Target, a bacterial CheW-like domain-containing protein: MQEETKVTVIRISKRLFAVEIKFIREVLPLPKVTRLPNVEPQFYGVFNLRGRIIPLVDIAPVLGLGKQKVEDDFFVVICEVNGKISGLLTEKVLDMRILESELLRIPENDIEENMLPFISSVYKKGKSEPIFVLDMTAVFESSELNKYRFE

Starting design, a 65-residue minibinder: MKIILRLTKRKDGRVTGDFTFVYPDKKKGWKEEKTDLEITQKTKDEVIEQGKYLADFLDYELVVE

Structure prediction before any mutation:
């Protein structure tokens, strides 16, 4: 049985990324965030989602792209990977789509070197902007996001 | 470093927790910062469980008051 790659496309640091739907729990407009004291820039803060405390992370530094300039119209993509739950900060959530497997390529010349460990494939259709499919396990297991133990 | 979780029982029987962080400060050596973070759950144990999650996330000690 051939699995389809169902994703939500998001914008981080002016680039398009795809997150596989299986990792997504909820998408929200940026809520009121409680700042965490004395933490590294990838740890933006926490918020209360229906009585649960959810950490918000900026994965742009994890991808080697410097921290995002977070604005009031940002979104949070609540993701769960291997029992770890965090909200990813994104400037825009574009759409949900199926990525045709024949248009997925191994990351090469179209990707910055620091992103390579965190991108499973690149989707490109014609002359459109490429979409970088995130390796969510690699992102959530990165040393940058495990500095404070997300369990 | 530590998180102080204060519990308040509401009129409807639910429990609200609020959070104060205690962490190092360059000038004073130590600082308490009450935050705007509040959570409300049906029982105190549910609120404490969320406090434990935050403390574990930060690798801080949880103090329940």
């Amino acid at each position: 049985m051939q699995e389809e790659t169902k994703v939500t496309v998001i914008r981080i640091s002016k680039r398009l990324f795809a997150v596989e739907i299986k990792f997504i729990r909820e998408v929200l407009p940026l809520p009121k965030v409680t700042r965490l004291p004395n933490v590294e820039p990838q740890f933006y803060g926490v918020f209360n989602l229906r009585g649960r405390i959810i950490p918000l992370v900026d994965i742009a530094p994890v991808l080697g792209l410097g921290k995002q300039k977070v604005e009031d119209d940002f979104f949070v993509v609540i993701c769960e990977v291997n029992g770890k739950i965090s909200g990813l900060l994104t400037e825009k959530v574009l759409d949900m789509r199926i990525l045709e497997s024949e248009l997925l390529r191994i990351p090469e010349n179209d990707i910055e070197e620091n992103m390579l460990p965190f991108i499973s494939s690149v989707y490109k259709k014609g002359k459109s902007e490429p979409i970088f499919v995130l390796d969510m396990t690699a992102v959530f297991e990165s040393s940058e996001l495990n500095k404070y133990r997300f369990e | 470093m530590k998180i102080i979780l204060r519990l308040t029982k509401r009129k409807d029987g639910r429990v609200t927790g609020d959070f104060t962080f205690v962490y190092p400060d360059k000038k004073k050596g130590w600082k308490e910062e009450k935050t705007d973070l509040e959570i409300t759950q049906k029982t105190k144990d549910e609120v404490i469980e969320q406090g434990k999650y935050l403390a574990d996330f930060l690798d801080y000690e949880l103090v329940v008051e």

The site combined target strand residues, including Asn48, Ile53 and Pro55, with loops carrying Thr34, Leu36, Pro37 and Gly51. The binder met it with two strands, a loop and a helix. Nothing was measured in the laboratory; every structure and outcome was computed. Each mutant was built on, and compared with, the incumbent, the best design up to that point. All substitutions were in the binder.

## Mutant 1: positions 41 and 54

Glutamine 41 to lysine was paired with leucine 54 to isoleucine. Gln41, on a strand, had hydrogen-bonded to the backbone of target Gly51, while helical Leu54 rested against target Ile53. This form was predicted to perform worse than the starting design. It could not be placed reliably on the target, and either substitution might have been responsible.

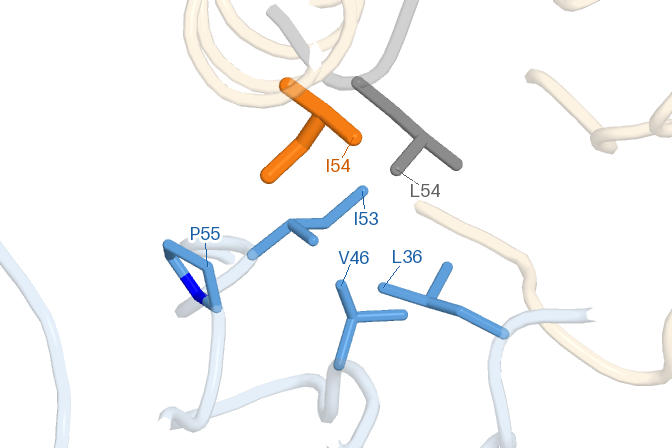
Leucine 54 to isoleucine near target Val46 and Ile53, with the old side chain gray, the new one orange and target residues blue. Here and below, any dashes link polar atoms that lie close in one sampled model; a bond that most other predictions lack is treated as absent in the text.

## Mutant 2: position 54

Leucine 54 to isoleucine was tested alone, again altering the contact with target Ile53. Predicted affinity turned out lower, and the placement remained uncertain. Isoleucine branches closer to the backbone than leucine, which may have suited the helix or its packing less well.

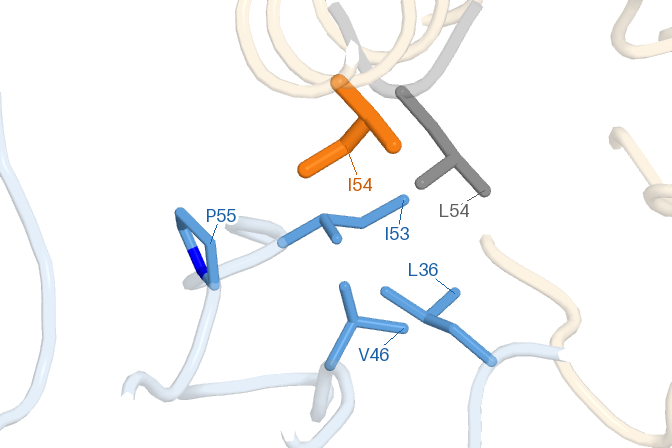
Leucine 54 to isoleucine near target Leu36, Val46, Ile53 and Pro55.

## Mutant 3: position 57

Phenylalanine 57 to leucine replaced a helix residue lying against target Phe43 and Pro55. The variant showed far better predicted binding and became the incumbent. Leu57 only grazed target Val46, Pro55, Tyr148 and Arg149, and binder Tyr53 lost its hydrogen bond to the backbone of target Ile85. These contacts did not explain the gain, though a smaller hydrophobic group may have let the helix settle more easily.

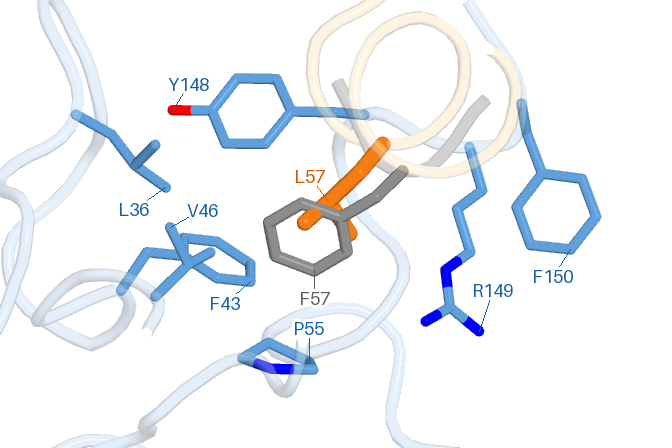
Phenylalanine 57 to leucine near target Phe43, Pro55 and Tyr148.

## Mutant 4: position 53

Tyrosine 53 to phenylalanine removed the hydroxyl from a helix residue that touched target Ile53 and Pro55 and hydrogen-bonded to target Arg149. This form was predicted to outperform the incumbent and replaced it. Phe53 kept both nonpolar contacts without the hydrogen bond, suggesting that the ring was what suited this hydrophobic patch.

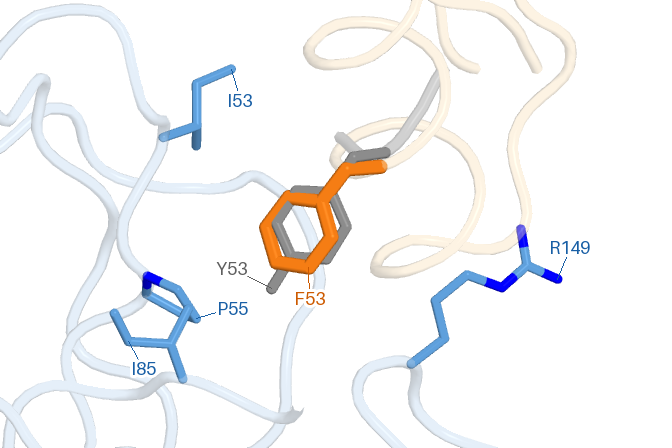
Tyrosine 53 to phenylalanine near target Ile53, Pro55 and Arg149.

## Mutant 5: positions 39 and 41

Isoleucine 39 to methionine accompanied glutamine 41 to histidine. Ile39 had lain against target Asn48, Gly51 and Ile53, and Gln41 had both touched and hydrogen-bonded to target Gly51. Computed affinity fell. His41 preserved glutamine's contacts, whereas Met39 lost touch with target Gly51. Looser packing was a plausible cause, but the two effects could not be separated.

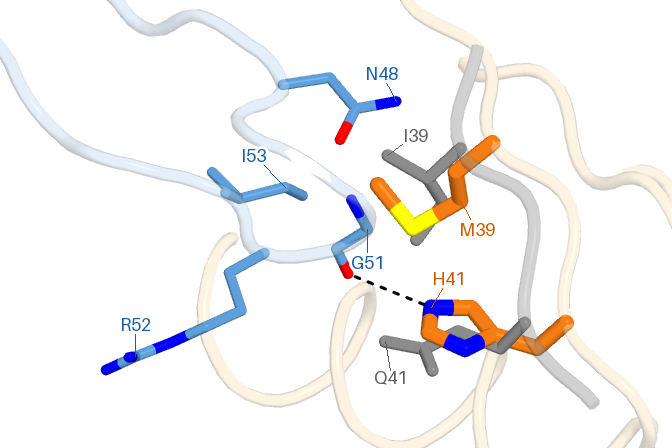
Isoleucine 39 to methionine and glutamine 41 to histidine near target Asn48, Gly51 and Ile53.

## Mutant 6: position 41

Glutamine 41 to glutamate put a charge on the side chain bonded to the backbone of target Gly51. The variant showed far poorer predicted binding. Glu41 merely brushed target Arg50 and Gly51, and the hydrogen bond was gone. Glutamine had probably donated to a backbone carbonyl, which a charged carboxylate cannot do.

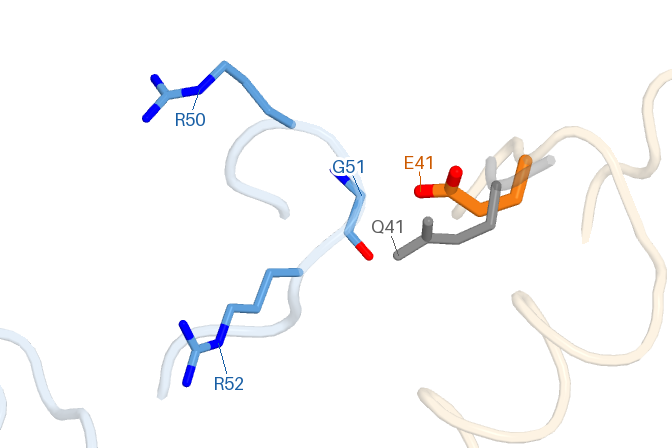
Glutamine 41 to glutamate near target Arg50, Gly51 and Arg52.

## Mutant 7: positions 37 and 41

Leucine 37 to valine, in the loop touching target Thr34 and Ile53, was combined with glutamine 41 to leucine, beside target Gly51. The modelled performance was far worse than the incumbent's. Val37 retained both partners, and Leu41 still touched target Gly51 but could not hydrogen-bond. That loss echoed the glutamate mutant, although the shorter valine may also have contributed.

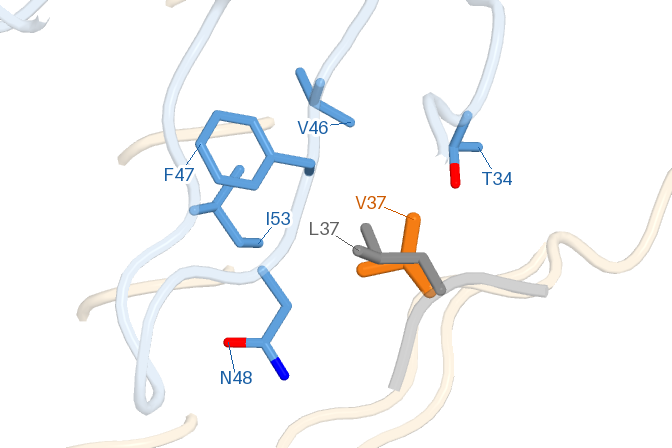
Leucine 37 to valine near target Thr34, Val46 and Ile53.

## Mutant 8: position 39

Isoleucine 39 to phenylalanine enlarged the strand residue nestled against target Asn48, Gly51 and Ile53. Predicted affinity turned out far lower, and no dependable bound arrangement emerged. The rigid ring was probably too bulky for so close an approach.

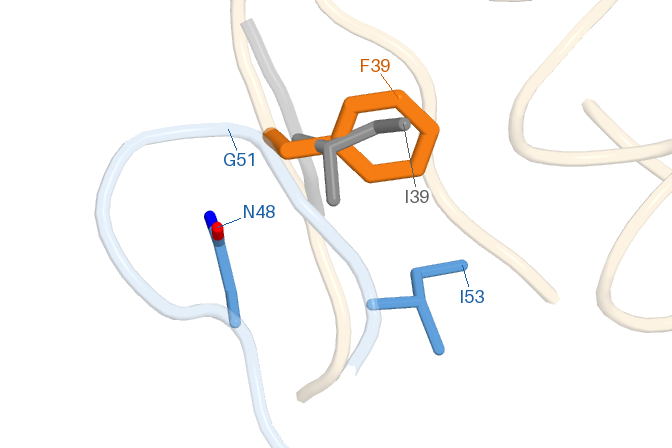
Isoleucine 39 to phenylalanine near target Asn48, Gly51 and Ile53.

## Mutant 9: position 23

Tyrosine 23 to phenylalanine took the hydroxyl from a strand residue resting on target Pro37. The variant showed poorer predicted binding. Phe23 still met that proline, so the contacts left the decline unexplained.

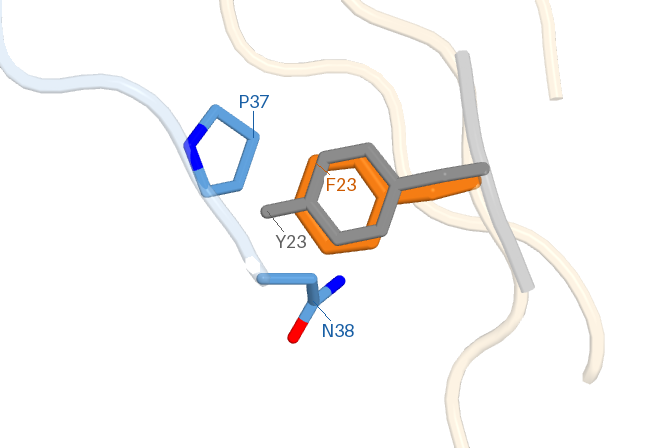
Tyrosine 23 to phenylalanine near target Pro37 and Asn38.

## Mutant 10: positions 36 and 37

Aspartate 36 to histidine and leucine 37 to serine changed adjacent loop residues. Asp36 had hydrogen-bonded to target Thr34, and Leu37 had touched target Thr34 and Ile53. This form was predicted to perform far worse than the incumbent, and its position on the target was uncertain. Losing the carboxylate, the hydrophobic side chain, or both may have unseated the loop.

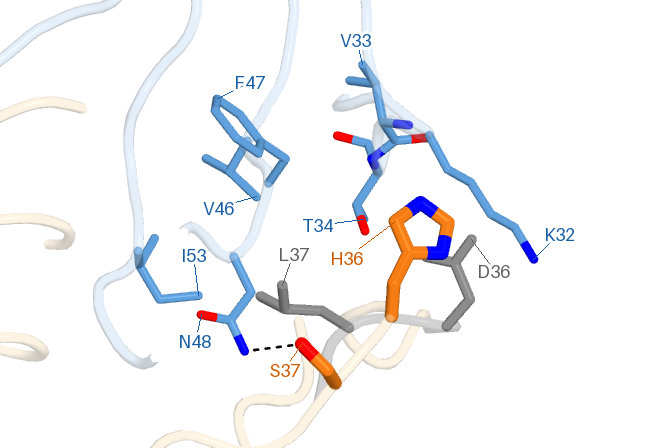
Aspartate 36 to histidine and leucine 37 to serine near target Lys32, Thr34 and Ile53.

## Mutant 11: position 60

Tyrosine 60 to glutamine replaced a loop residue leaning on target Arg149. Computed affinity was essentially unchanged, and the incumbent stayed. Gln60 touched target Phe150 instead, and binder Leu37 gained contact with target Val46. The ring at position 60 appeared dispensable.

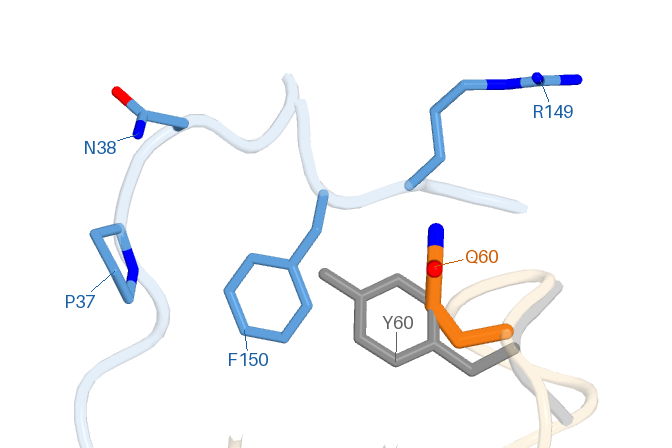
Tyrosine 60 to glutamine near target Arg149 and Phe150.

## Mutant 12: position 57

Leucine 57 to glutamate introduced a charge where the helix now met target Pro55 and Tyr148. The variant showed far poorer predicted binding. Glu57 made only glancing contact with target Lys84 and Tyr148 and left Pro55. A carboxylate is costly to strip of water and was probably unsuited to this nonpolar surface.

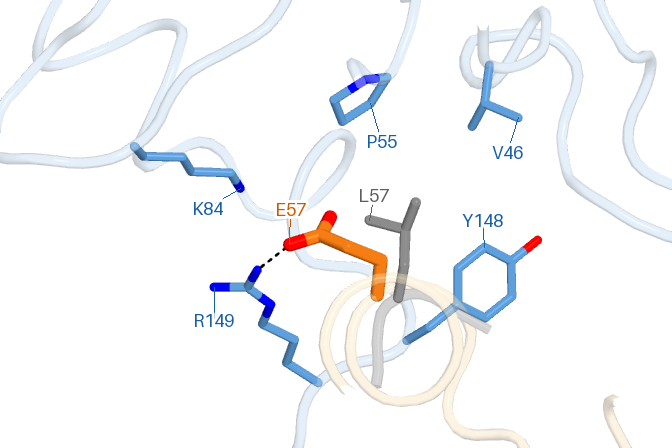
Leucine 57 to glutamate near target Pro55, Lys84 and Tyr148.

## Mutant 13: position 53

Phenylalanine 53 to glutamate exchanged the ring on target Ile53 and Pro55 for an acid. The modelled performance fell far below the incumbent's. Glu53 instead touched target Phe150 and bonded to the backbone of target Glu151, close to that residue's own negative charge. Binder Leu54 also lost target Ile53. Disrupted hydrophobic packing and repulsion were the likely causes.

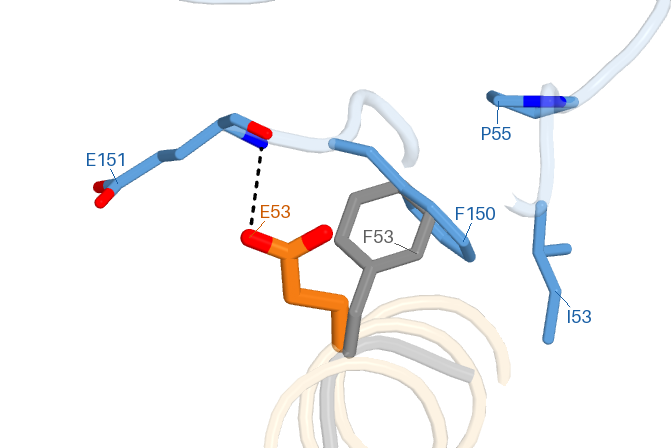
Phenylalanine 53 to glutamate near target Ile53, Pro55 and Glu151.

## Mutant 14: positions 44 and 53

Lysine 44 to isoleucine was paired with phenylalanine 53 to lysine, both in the helix. Lys44 had no lasting target contact, while Phe53 covered target Ile53 and Pro55. Predicted affinity turned out lower. Ile44 likewise had no lasting partner, and Lys53 met target Phe150 and Glu151, bonding to the latter's backbone. As with glutamate, leaving the hydrophobic patch probably hurt, though an effect of Ile44 could not be excluded.

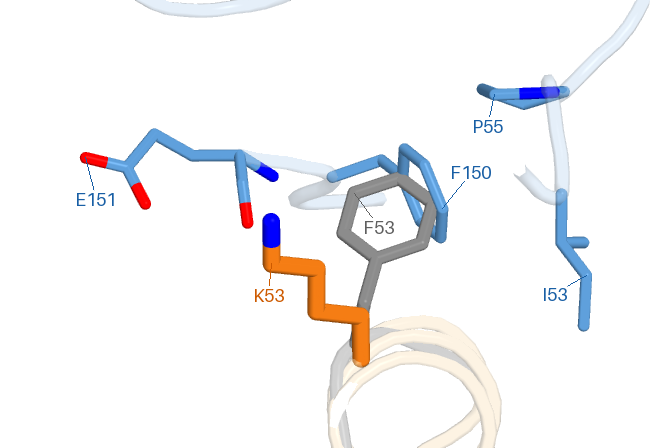
Phenylalanine 53 to lysine near target Ile53, Pro55 and Glu151.

## Mutant 15: positions 21 and 57

Phenylalanine 21 to histidine accompanied leucine 57 to phenylalanine. Phe21, on a strand, had touched target Leu36 and Pro37, and Leu57 had touched target Pro55 and Tyr148. The variant showed poorer predicted binding. His21 lost target Leu36, while Phe57 added target Phe43, Arg149 and Phe150 and a backbone hydrogen bond to Arg149. The decline despite extra contacts agreed with the earlier preference for Leu57, although the more polar His21 may have shared responsibility.

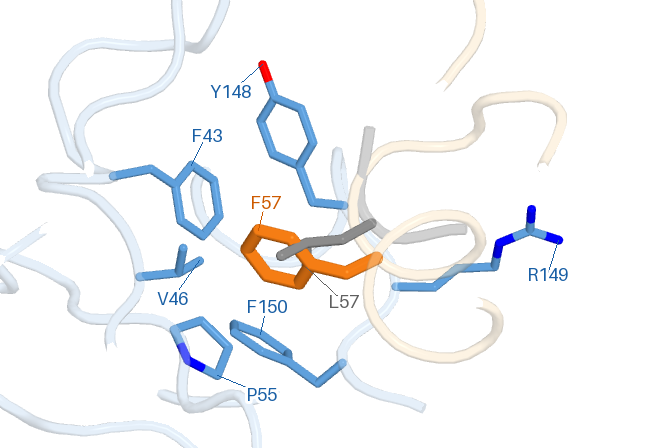
Leucine 57 to phenylalanine near target Phe43, Pro55, Tyr148 and Arg149.

## Mutant 16: positions 19 and 24

Phenylalanine 19 to histidine and proline 24 to leucine altered the same strand. Phe19 had rested on target Ile53, while Pro24 had no persistent partner. This form was predicted to perform better and became the incumbent. His19 scarcely reached target Ile53, the Leu24 backbone hydrogen-bonded to target Asn38, and binder Leu54 gained target Val46. Removing proline frees a backbone NH and may have enabled the new bond, but neither substitution was tested alone.

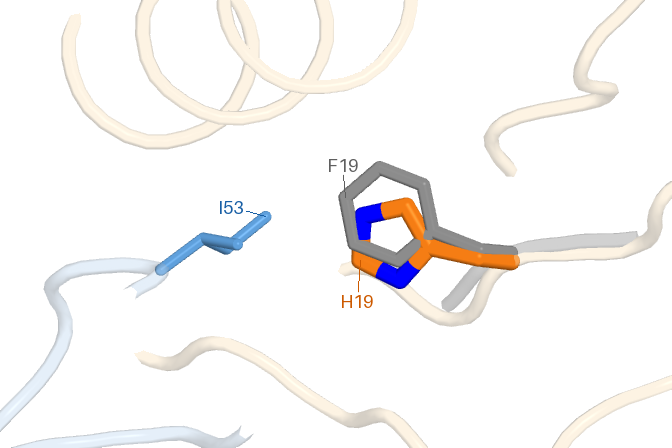
Phenylalanine 19 to histidine near target Ile53.

## Mutant 17: position 1

Methionine 1 to isoleucine changed a terminal residue that only skimmed target Arg149. Computed affinity dropped. Ile1 held no steady contact, binder Leu58 lost its backbone hydrogen bond to target Arg149, and binder Tyr60 moved from that arginine to target Pro37. The effect may therefore have been indirect, through neighbouring parts of the binder.

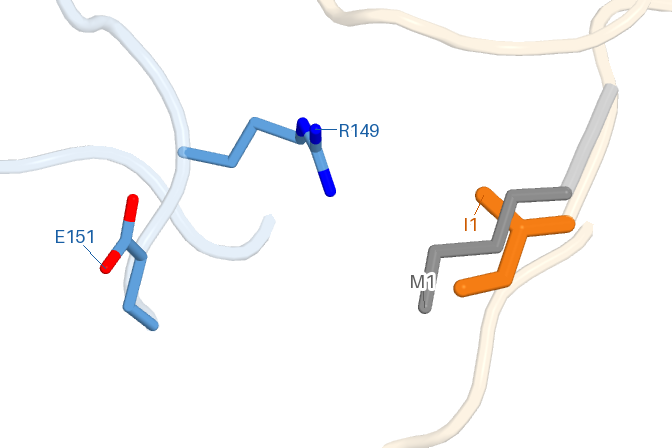
Methionine 1 to isoleucine near target Arg149 and Glu151.

## Mutant 18: position 24

Leucine 24 to glutamine replaced the residue whose backbone bonded to target Asn38. Predicted binding was about the same, and the incumbent stayed. Gln24 kept the bond, suggesting that the backbone mattered more here than the side chain.

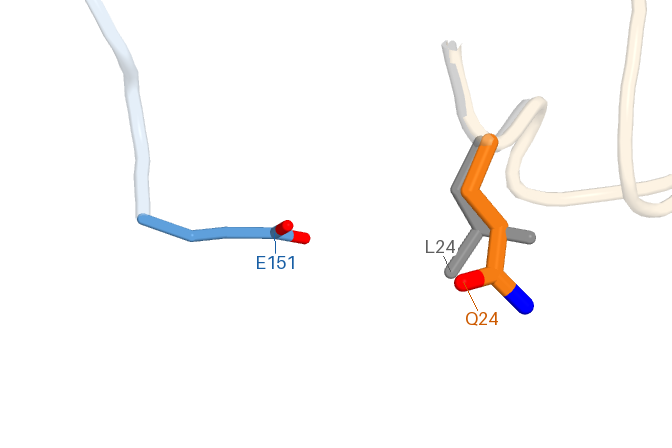
Leucine 24 to glutamine near target Glu151.

## The design and its target

The best design was mutant 16, which carried phenylalanine 19 to histidine, proline 24 to leucine, tyrosine 53 to phenylalanine and phenylalanine 57 to leucine. Its interface was modelled with confidence, and its predicted binding was far better than the starting design's.

Final sequence: MKIILRLTKRKDGRVTGDHTFVYLDKKKGWKEEKTDLEITQKTKDEVIEQGKFLADLLDYELVVE

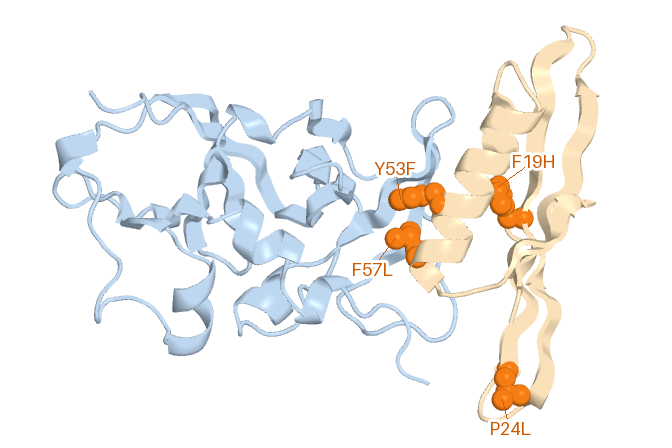
The final complex, with the target pale blue, the binder pale orange and side chains differing from the start as orange spheres.

The predictions favored a hydrophobic helix face of well-matched shapes: binder Phe53, Leu54 and Leu57 over target Val46, Ile53, Pro55 and Tyr148. Beside target Gly51, they favored a compact isoleucine at binder position 39 and a hydrogen-bond donor, glutamine, at 41. They also supported keeping binder Phe21 and Tyr23 on target Pro37, and binder Asp36 and Leu37 at target Thr34, although of these only Tyr23 was varied alone. Binder position 24 accepted leucine or glutamine, each with a backbone bond to target Asn38, and position 60 tolerated glutamine.

The substitutions the predictions disfavored in the binder were glutamate at 41, 53 or 57, phenylalanine at 23, 39 or 57, isoleucine at 1 or 54, and probably lysine at 53.